# Fitting a minibinder to the surface of DinB

The surface we are looking at is a helical patch on the damage-inducible protein DinB, where small and nonpolar residues lie beside acidic and other polar side chains. A 63-residue minibinder covers it with a four-stranded sheet. Every structure and binding outcome here comes from computation, and none from experiment.

Here is the target: MTTTSDSGAEALREHLAMLARYNLWATRRLLDAVDAVPEADYRRDLGLYFRSIHGTLNHLLVAEHRLWSARFNDGTTPPMRLDEELESDRARLRQRLLDGAEAWLPLIAGWPAARFGGRLDYLRLAGGTVSLPFAATLAHVFNHATHHRGQISAALTTLGRPAPELDLVYLLQAEAVR

And here is the starting binder: MSEEFADEVIERFEDAGYKVSALNVQDNGDDVTAFFVARDEDGKRYYYRKNSDDEEPELLLAE

Co-folded model of the target and the binder:
């Protein structure tokens, strides 16, 4: 028997768990490459949407680990600017991004299956409610992180540094060897 | 209280020799649920859910 409720929800859970594993794996690989960047270049305005590597990483902390985390966990939107420097310390920012990326894994594993076939409801900061497909919205969170990792990867190349290998297929190949 | 519950979960697992990380707490109104990673001394990861109404945490996944 195939139903949208149970088997479909579990397939969505498994797919989103894979995207979350990738999000963590790619974040770690990107941050390892960023570790080699001299402080001046790391903070320099390189013309990125959020100006610098540091600014783009802070945007990921704000968007993924404050705004979206609160929407999924609490149904609320904290008052923050998208370009806020939530963490000024480079080493602490690195660790907060890794912790946040990992935190999606126990959440995805532990949410009731019905959530994945359902909707995410949350309050806007300015008031009013938003209702979006739960699984698609969670996929957006990981897609958004991939977008910004791409910006940082391009910045590394602009600085004359090696860009990390971030293709999703490499995670899949590594997991298949196990 | 969500904060107090988080502290209790952390203390319980750390007293048992685990390092707790990646903790999120959801306030459900009548109860509270924590989602987290526990790491043993070898670095092995265990993904847990703990509801405030339940005596024991639920293991969701081990690495």
């Amino acid at each position: 028997m195939t139903t949208t409720s149970d088997s479909g929800a579990e397939a969505l859970r498994e797919h989103l768990a894979m995207l979350a594993r990738y999000n963590l794996w790619a974040t770690r690989r990107l941050l390892d490459a960023v570790d080699a960047v001299p402080e001046a270049d790391y903070r320099r305005d390189l013309g990125l949407y959020f100006r610098s590597i540091h600014g783009t990483l802070n945007h990921l902390l704000v968007a993924e680990h404050r705004l979206w985390s609160a929407r999924f966990n609490d149904g609320t939107t904290p008052p923050m600017r998208l370009d806020e420097e939530l963490e000024s310390d480079r080493a602490r920012l690195r660790q907060r991004l890794l912790d946040g990326a990992e935190a999606w894994l126990p959440l995805i594993a532990g949410w009731p299956a019905a959530r994945f076939g359902g909707r995410l409801d949350y309050l806007r900061l300015a008031g009013g409610t938003v209702s979006l497909p739960f699984a698609a919205t969670l996929a957006h969170v990981f897609n958004h992180a991939t977008h910004h990792r791409g910006q940082i990867s391009a910045a590394l190349t602009t600085l004359g540094r090696p860009a990390p290998e971030l293709d999703l297929v490499y995670l899949l190949q590594a997991e298949a060897v196990r | 209280m969500s904060e107090e519950f988080a502290d209790e979960v952390i203390e319980r697992f750390e007293d048992a020799g685990y390092k707790v990380s990646a903790l999120n707490v959801q306030d459900n109104g009548d109860d509270v649920t924590a989602f987290f990673v526990a790491r043993d001394e070898d670095g092995k990861r265990y993904y847990y859910r703990k509801n405030s109404d339940d005596e024991e945490p639920e293991l969701l996944l081990a690495e």

In the starting model, the binder's Phe35, Val37 and Tyr47 gather around the target's Pro106, while its Arg39 and Arg45 form salt bridges with the target's Glu102. Each trial alters the running best and is compared with it. Replacements are always in the binder, and the residues they touch belong to the target.

Trial 1. We change alanine 22 to proline and tyrosine 47 to tryptophan. Ala22, on the first strand, rests against Glu102 and Ala103; Tyr47, on the third, lies on Leu105 and Pro106. The result is a large predicted loss, and the binder cannot be placed reliably. Proline removes a backbone hydrogen-bond donor and may distort the strand, while tryptophan may be too bulky.

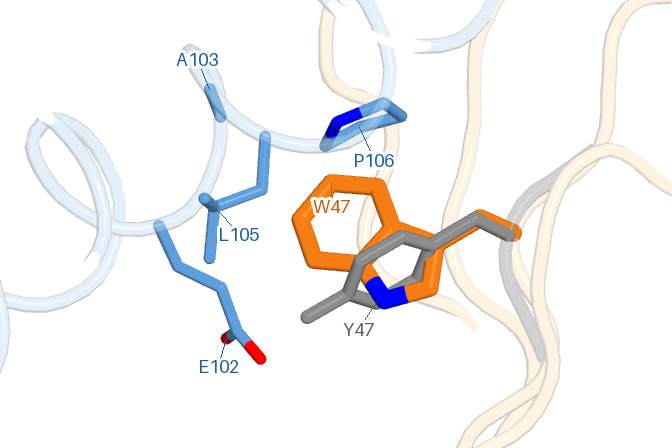
Tyrosine 47 to tryptophan is overlaid on the earlier pose, with the old side chain gray, the new one orange, and target residues including Leu105 and Pro106 blue. These views use one predicted model apiece and draw its polar contacts as dashes; the discussion ignores those that don't recur across predictions.

Trial 2. Again from the starting design, we change glutamine 26 to histidine and leucine 60 to glutamine. Gln26, on the first strand, touches Asn73 and hydrogen-bonds to Trp111; Leu60, on the fourth, covers Ala109 and Gly110. Predicted affinity decreases sharply, with no dependable binding position. Histidine may miss the hydrogen bond, and polar glutamine may suit those small residues poorly.

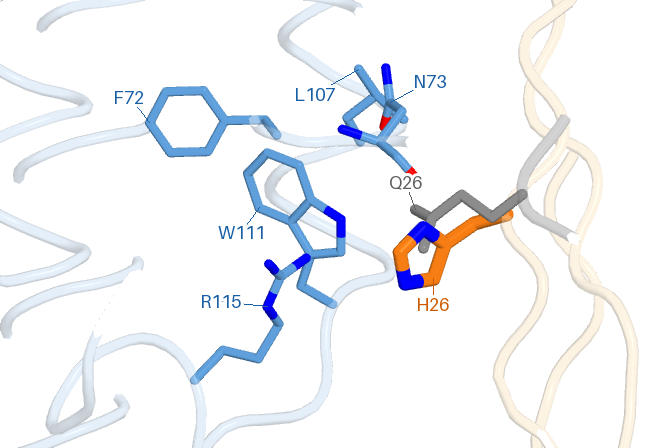
Glutamine 26 to histidine is shown with the target's Asn73, Trp111 and Arg115.

Trial 3. Now we change aspartate 53 to lysine, in a loop, and glutamate 63 to arginine, on the fourth strand. Neither original residue makes a lasting contact. The pair is predicted to be beneficial and gives a new running best. Lys53 stays clear of the target, Arg63 leans on the target's Arg21 despite their like charges, and the binder's Arg39 loses its salt bridge to Glu102. The added packing may help, as may making an acidic binder less negative.

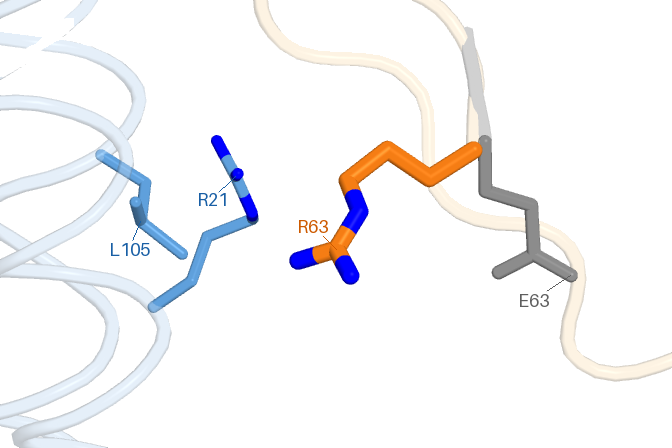
Glutamate 63 to arginine appears beside the target's Arg21 and Leu105.

Trial 4. On the third strand, we change arginine 45 to valine and tyrosine 47 to phenylalanine. Arg45 pairs with Glu102, though it also sits near the target's positive Arg28; Tyr47 covers Leu105 and Pro106. This variant is expected to be a much weaker binder, and its placement is uncertain. Valine cannot form a salt bridge, a plausible cause, but the missing tyrosine hydroxyl could matter too.

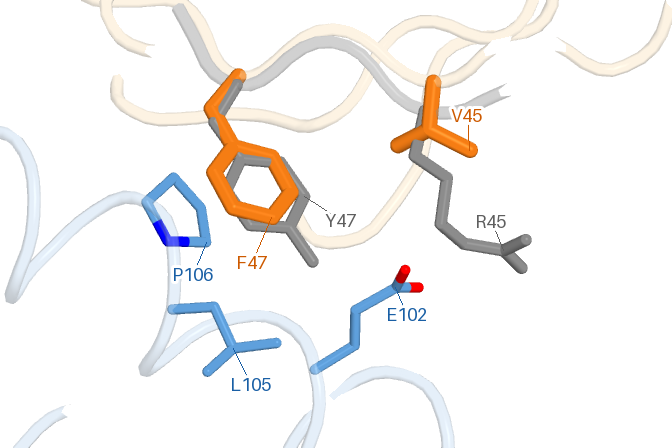
Tyrosine 47 to phenylalanine and arginine 45 to valine are drawn with the target's Glu102, Leu105 and Pro106.

Trial 5. Consider asparagine 24 to aspartate with valine 37 to isoleucine. Asn24, on the first strand, hydrogen-bonds to Asn73 and touches Leu107; Val37, on the second, meets Glu102 and Pro106. We get a large predicted loss and no trustworthy complex. Aspartate trades a hydrogen-bond donor for a charge beside a leucine, and isoleucine adds bulk, so either might upset the fit.

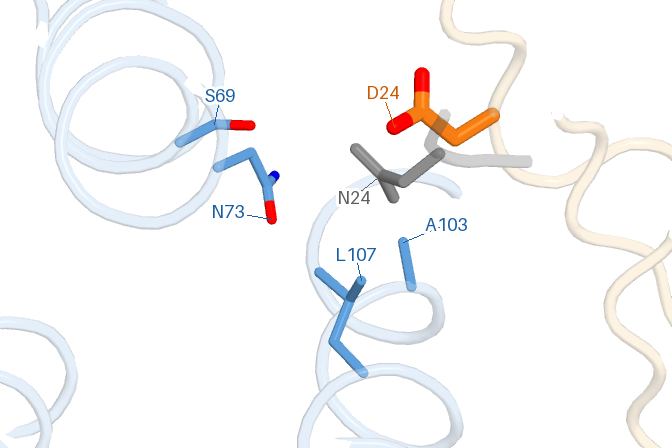
Asparagine 24 to aspartate is shown near the target's Asn73 and Leu107.

Trial 6. We change phenylalanine 36 to tryptophan and arginine 63 to glutamine. Phe36, on the second strand, only grazes Pro106, while Arg63 rests on the target's Arg21. Predicted affinity decreases, so the running best stands. Trp36 still just grazes Pro106, Gln63 hardly reaches Arg21, and the binder's Arg39 regains its bridge to Glu102. Together with trial 3, this suggests that arginine at 63 is worth more than that bridge, although neither trial isolates it.

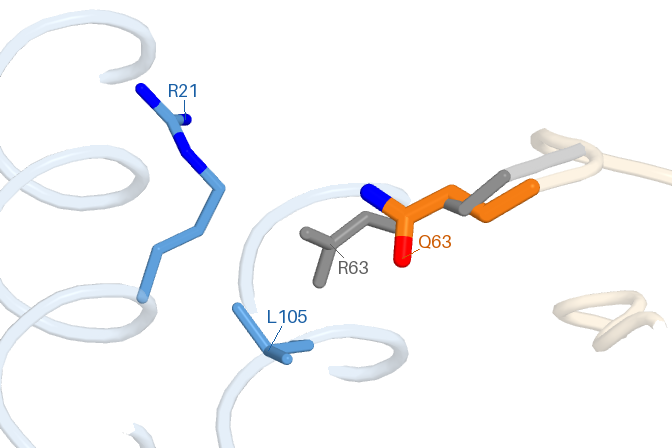
Arginine 63 to glutamine appears with the target's Arg21 and Leu105.

Trial 7. Here we change serine 21 to valine, on the first strand, and tyrosine 48 to histidine, on the third. Ser21 brushes Glu102, and Tyr48 brushes Pro106. The pair is predicted to be strongly deleterious, with no reliable placement. Such faint contacts do not explain the result; the binder's own fold may be affected.

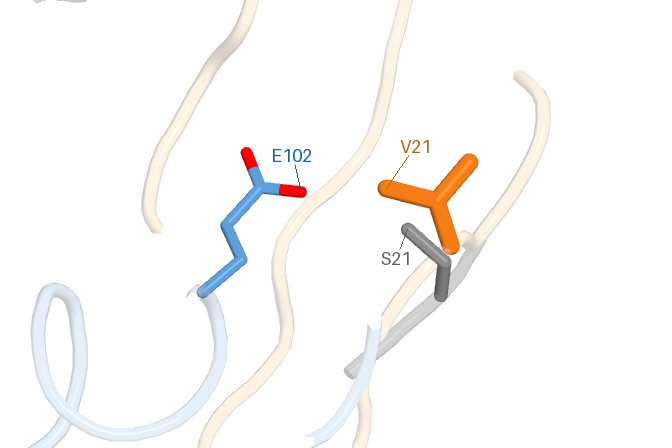
Serine 21 to valine is overlaid on the earlier pose beside the target's Glu102.

Trial 8. Next come glutamine 26 to asparagine and tyrosine 48 to phenylalanine. In the running best, Gln26 only skims Asn73, Trp111 and Arg115, as Tyr48 does Pro106. A large predicted loss follows, and the binding position becomes unclear. One side chain loses a methylene and the other a hydroxyl, but again the contacts offer little explanation.

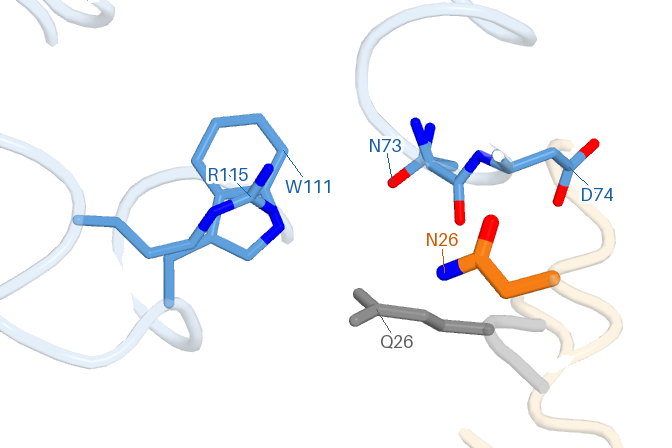
Glutamine 26 to asparagine is drawn with the target's Asn73, Trp111 and Arg115.

Trial 9. We change tyrosine 47 to asparagine and leucine 60 to phenylalanine. Tyr47 covers Leu105 and Pro106, and Leu60 covers Ala109 and Gly110, one helical turn along. Predicted affinity decreases steeply, and no convincing complex emerges. Asparagine probably gives up the ring's broad contact, while rigid phenylalanine may crowd the helix.

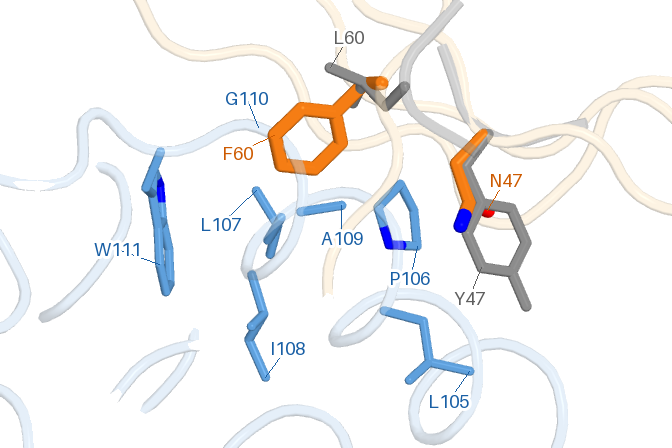
Leucine 60 to phenylalanine and tyrosine 47 to asparagine are overlaid on the earlier pose along the target's Leu105 through Trp111.

Trial 10. Take arginine 45 to asparagine with leucine 60 to glutamate. Arg45 bridges to Glu102, and Leu60 sits against Ala109 and Gly110. The design is expected to be a far weaker binder and has no settled position. It probably suffers from losing the salt bridge, from putting a charge against an uncharged patch, or from both.

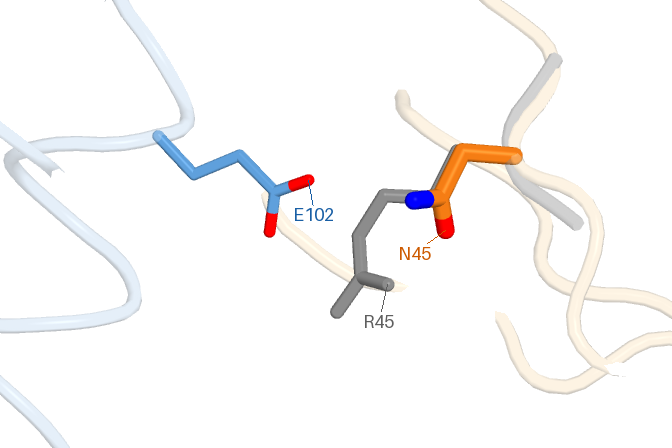
Arginine 45 to asparagine is overlaid on the earlier pose near the target's Glu102.

Trial 11. We change arginine 45 to histidine and tyrosine 47 to valine, where the originals contact Glu102 and the Leu105–Pro106 pair, respectively. This is predicted to be highly deleterious, leaving the new contacts uncertain. Histidine is shorter than arginine and mostly neutral, and valine is much smaller than tyrosine, so both may fall short of their partners.

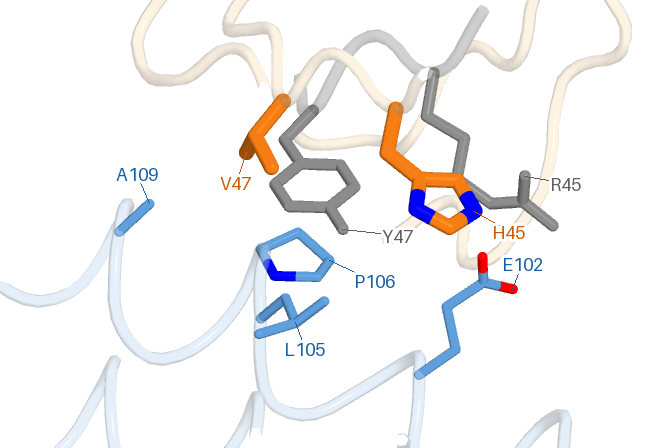
Tyrosine 47 to valine and arginine 45 to histidine appear with the target's Glu102, Leu105 and Pro106.

Trial 12. Now we change tyrosine 47 to lysine and arginine 49 to glutamine. Tyr47 lies on Leu105 and Pro106, while Arg49, further along the third strand, hydrogen-bonds to the backbone of Gly110. The predicted loss is large, with no reliable arrangement of the two proteins. Lysine lacks a flat face to lay on proline, and glutamine may not reach that backbone; either could be responsible.

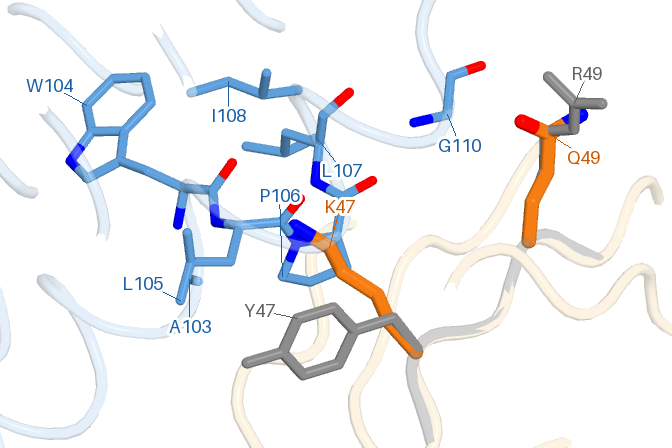
Tyrosine 47 to lysine and arginine 49 to glutamine are overlaid on the earlier pose with the target's Leu105, Pro106 and Gly110.

Trial 13. We combine arginine 45 to lysine, at the Glu102 salt bridge, with tyrosine 47 to lysine, over Leu105 and Pro106. Predicted affinity decreases greatly, and the binder's position is unresolved. Keeping a positive charge at 45 is therefore not enough here. Suspicion falls on losing Tyr47, since every variant without it fares badly, but each carries a second replacement.

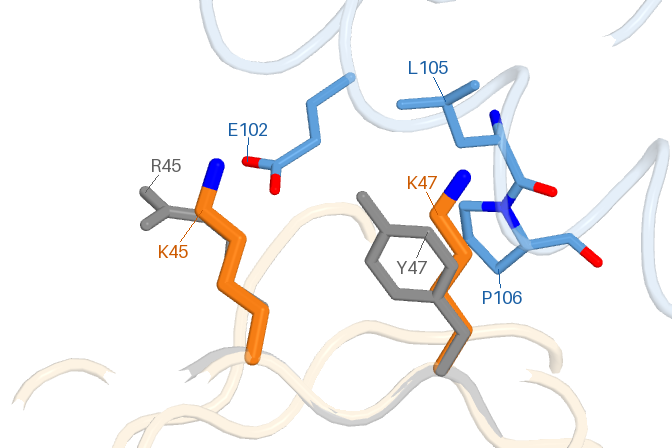
Tyrosine 47 to lysine and arginine 45 to lysine are overlaid on the earlier pose with the target's Glu102, Leu105 and Pro106.

Trial 14. Still working from trial 3, we change alanine 22 to arginine and phenylalanine 35 to tyrosine. Ala22 touches Glu102 and Ala103; Phe35, on the second strand, contacts Pro106, Leu107, Gly110 and Trp111. This brings a predicted gain, and both replacements join the running best. Arg22 has no lasting contact, and Tyr35 keeps only Pro106 and Leu107. The binder's Leu23 now settles on Asp99, Glu102 and Ala103, while its Asn24 leaves Asn73 and Leu107 and its Val37 leaves Glu102. The sheet seems to shift into a better fit, though we cannot credit either replacement alone.

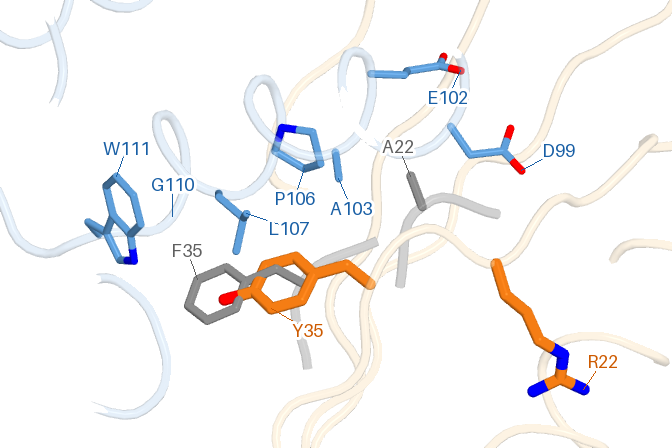
Phenylalanine 35 to tyrosine and alanine 22 to arginine are shown with the target's Glu102, Ala103, Pro106 and Leu107.

Trial 15. We change serine 21 to lysine and, in a loop, asparagine 28 to lysine. Neither original residue holds a steady contact in the running best. Predicted affinity increases, and we keep both. Lys21 lies against Asp99 and forms salt bridges with Asp99 and Glu102, while Lys28 hydrogen-bonds to the backbone of Asn73. These long, positive side chains apparently reach partners that the shorter ones miss, and either or both may account for the gain.

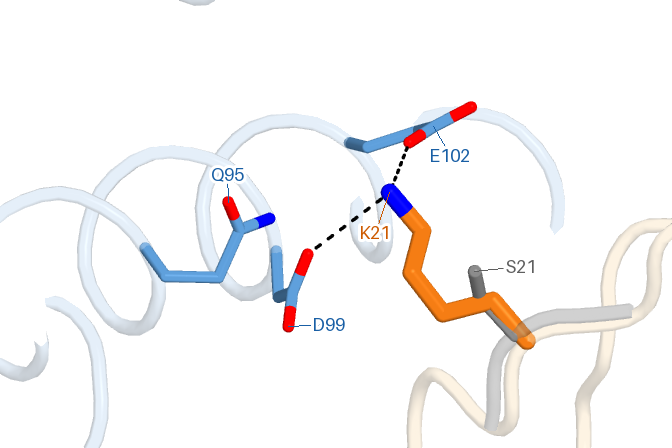
Serine 21 to lysine is drawn with the target's Gln95, Asp99 and Glu102.

The best design overall carries the replacements from trials 3, 14 and 15. Its interface is modelled with confidence, and it is expected to be a much stronger binder than the start.

Its sequence is: MSEEFADEVIERFEDAGYKVKRLNVQDKGDDVTAYFVARDEDGKRYYYRKNSKDEEPELLLAR

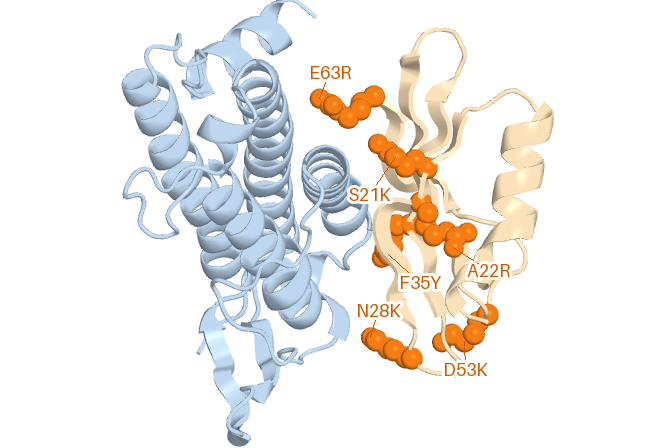
The whole final complex shows the target in pale blue and the binder in pale orange, with side chains that differ from the start as orange spheres.

So what does DinB want from a binder? The predictions favor long, positive side chains facing its acidic Asp99 and Glu102, supplied by the binder's Lys21 and Arg45. They favor aromatic rings around its Pro106, supplied by Tyr35 and Tyr47, the latter also hydrogen-bonding to Glu102 in the final model. Binder leucines at 23, 60 and 61 extend the packing along that helix. At the edges, the binder's Gln26 and Lys28 hydrogen-bond to the target's Asn73, its Arg49 reaches the backbone of Gly110, and its Arg63 rests on the target's Arg21 and Leu105 despite nearby positive charges.

The predictions disfavor variants that give up the binder's Arg45, Tyr47 or Leu60, or put proline in its first strand. Even conservative replacements at binder positions 24, 26, 37 and 48 accompany large predicted losses. Because all replacements come in pairs, these warnings apply to combinations. The favored pattern keeps the aromatic center and adds long, positive side chains around its rim.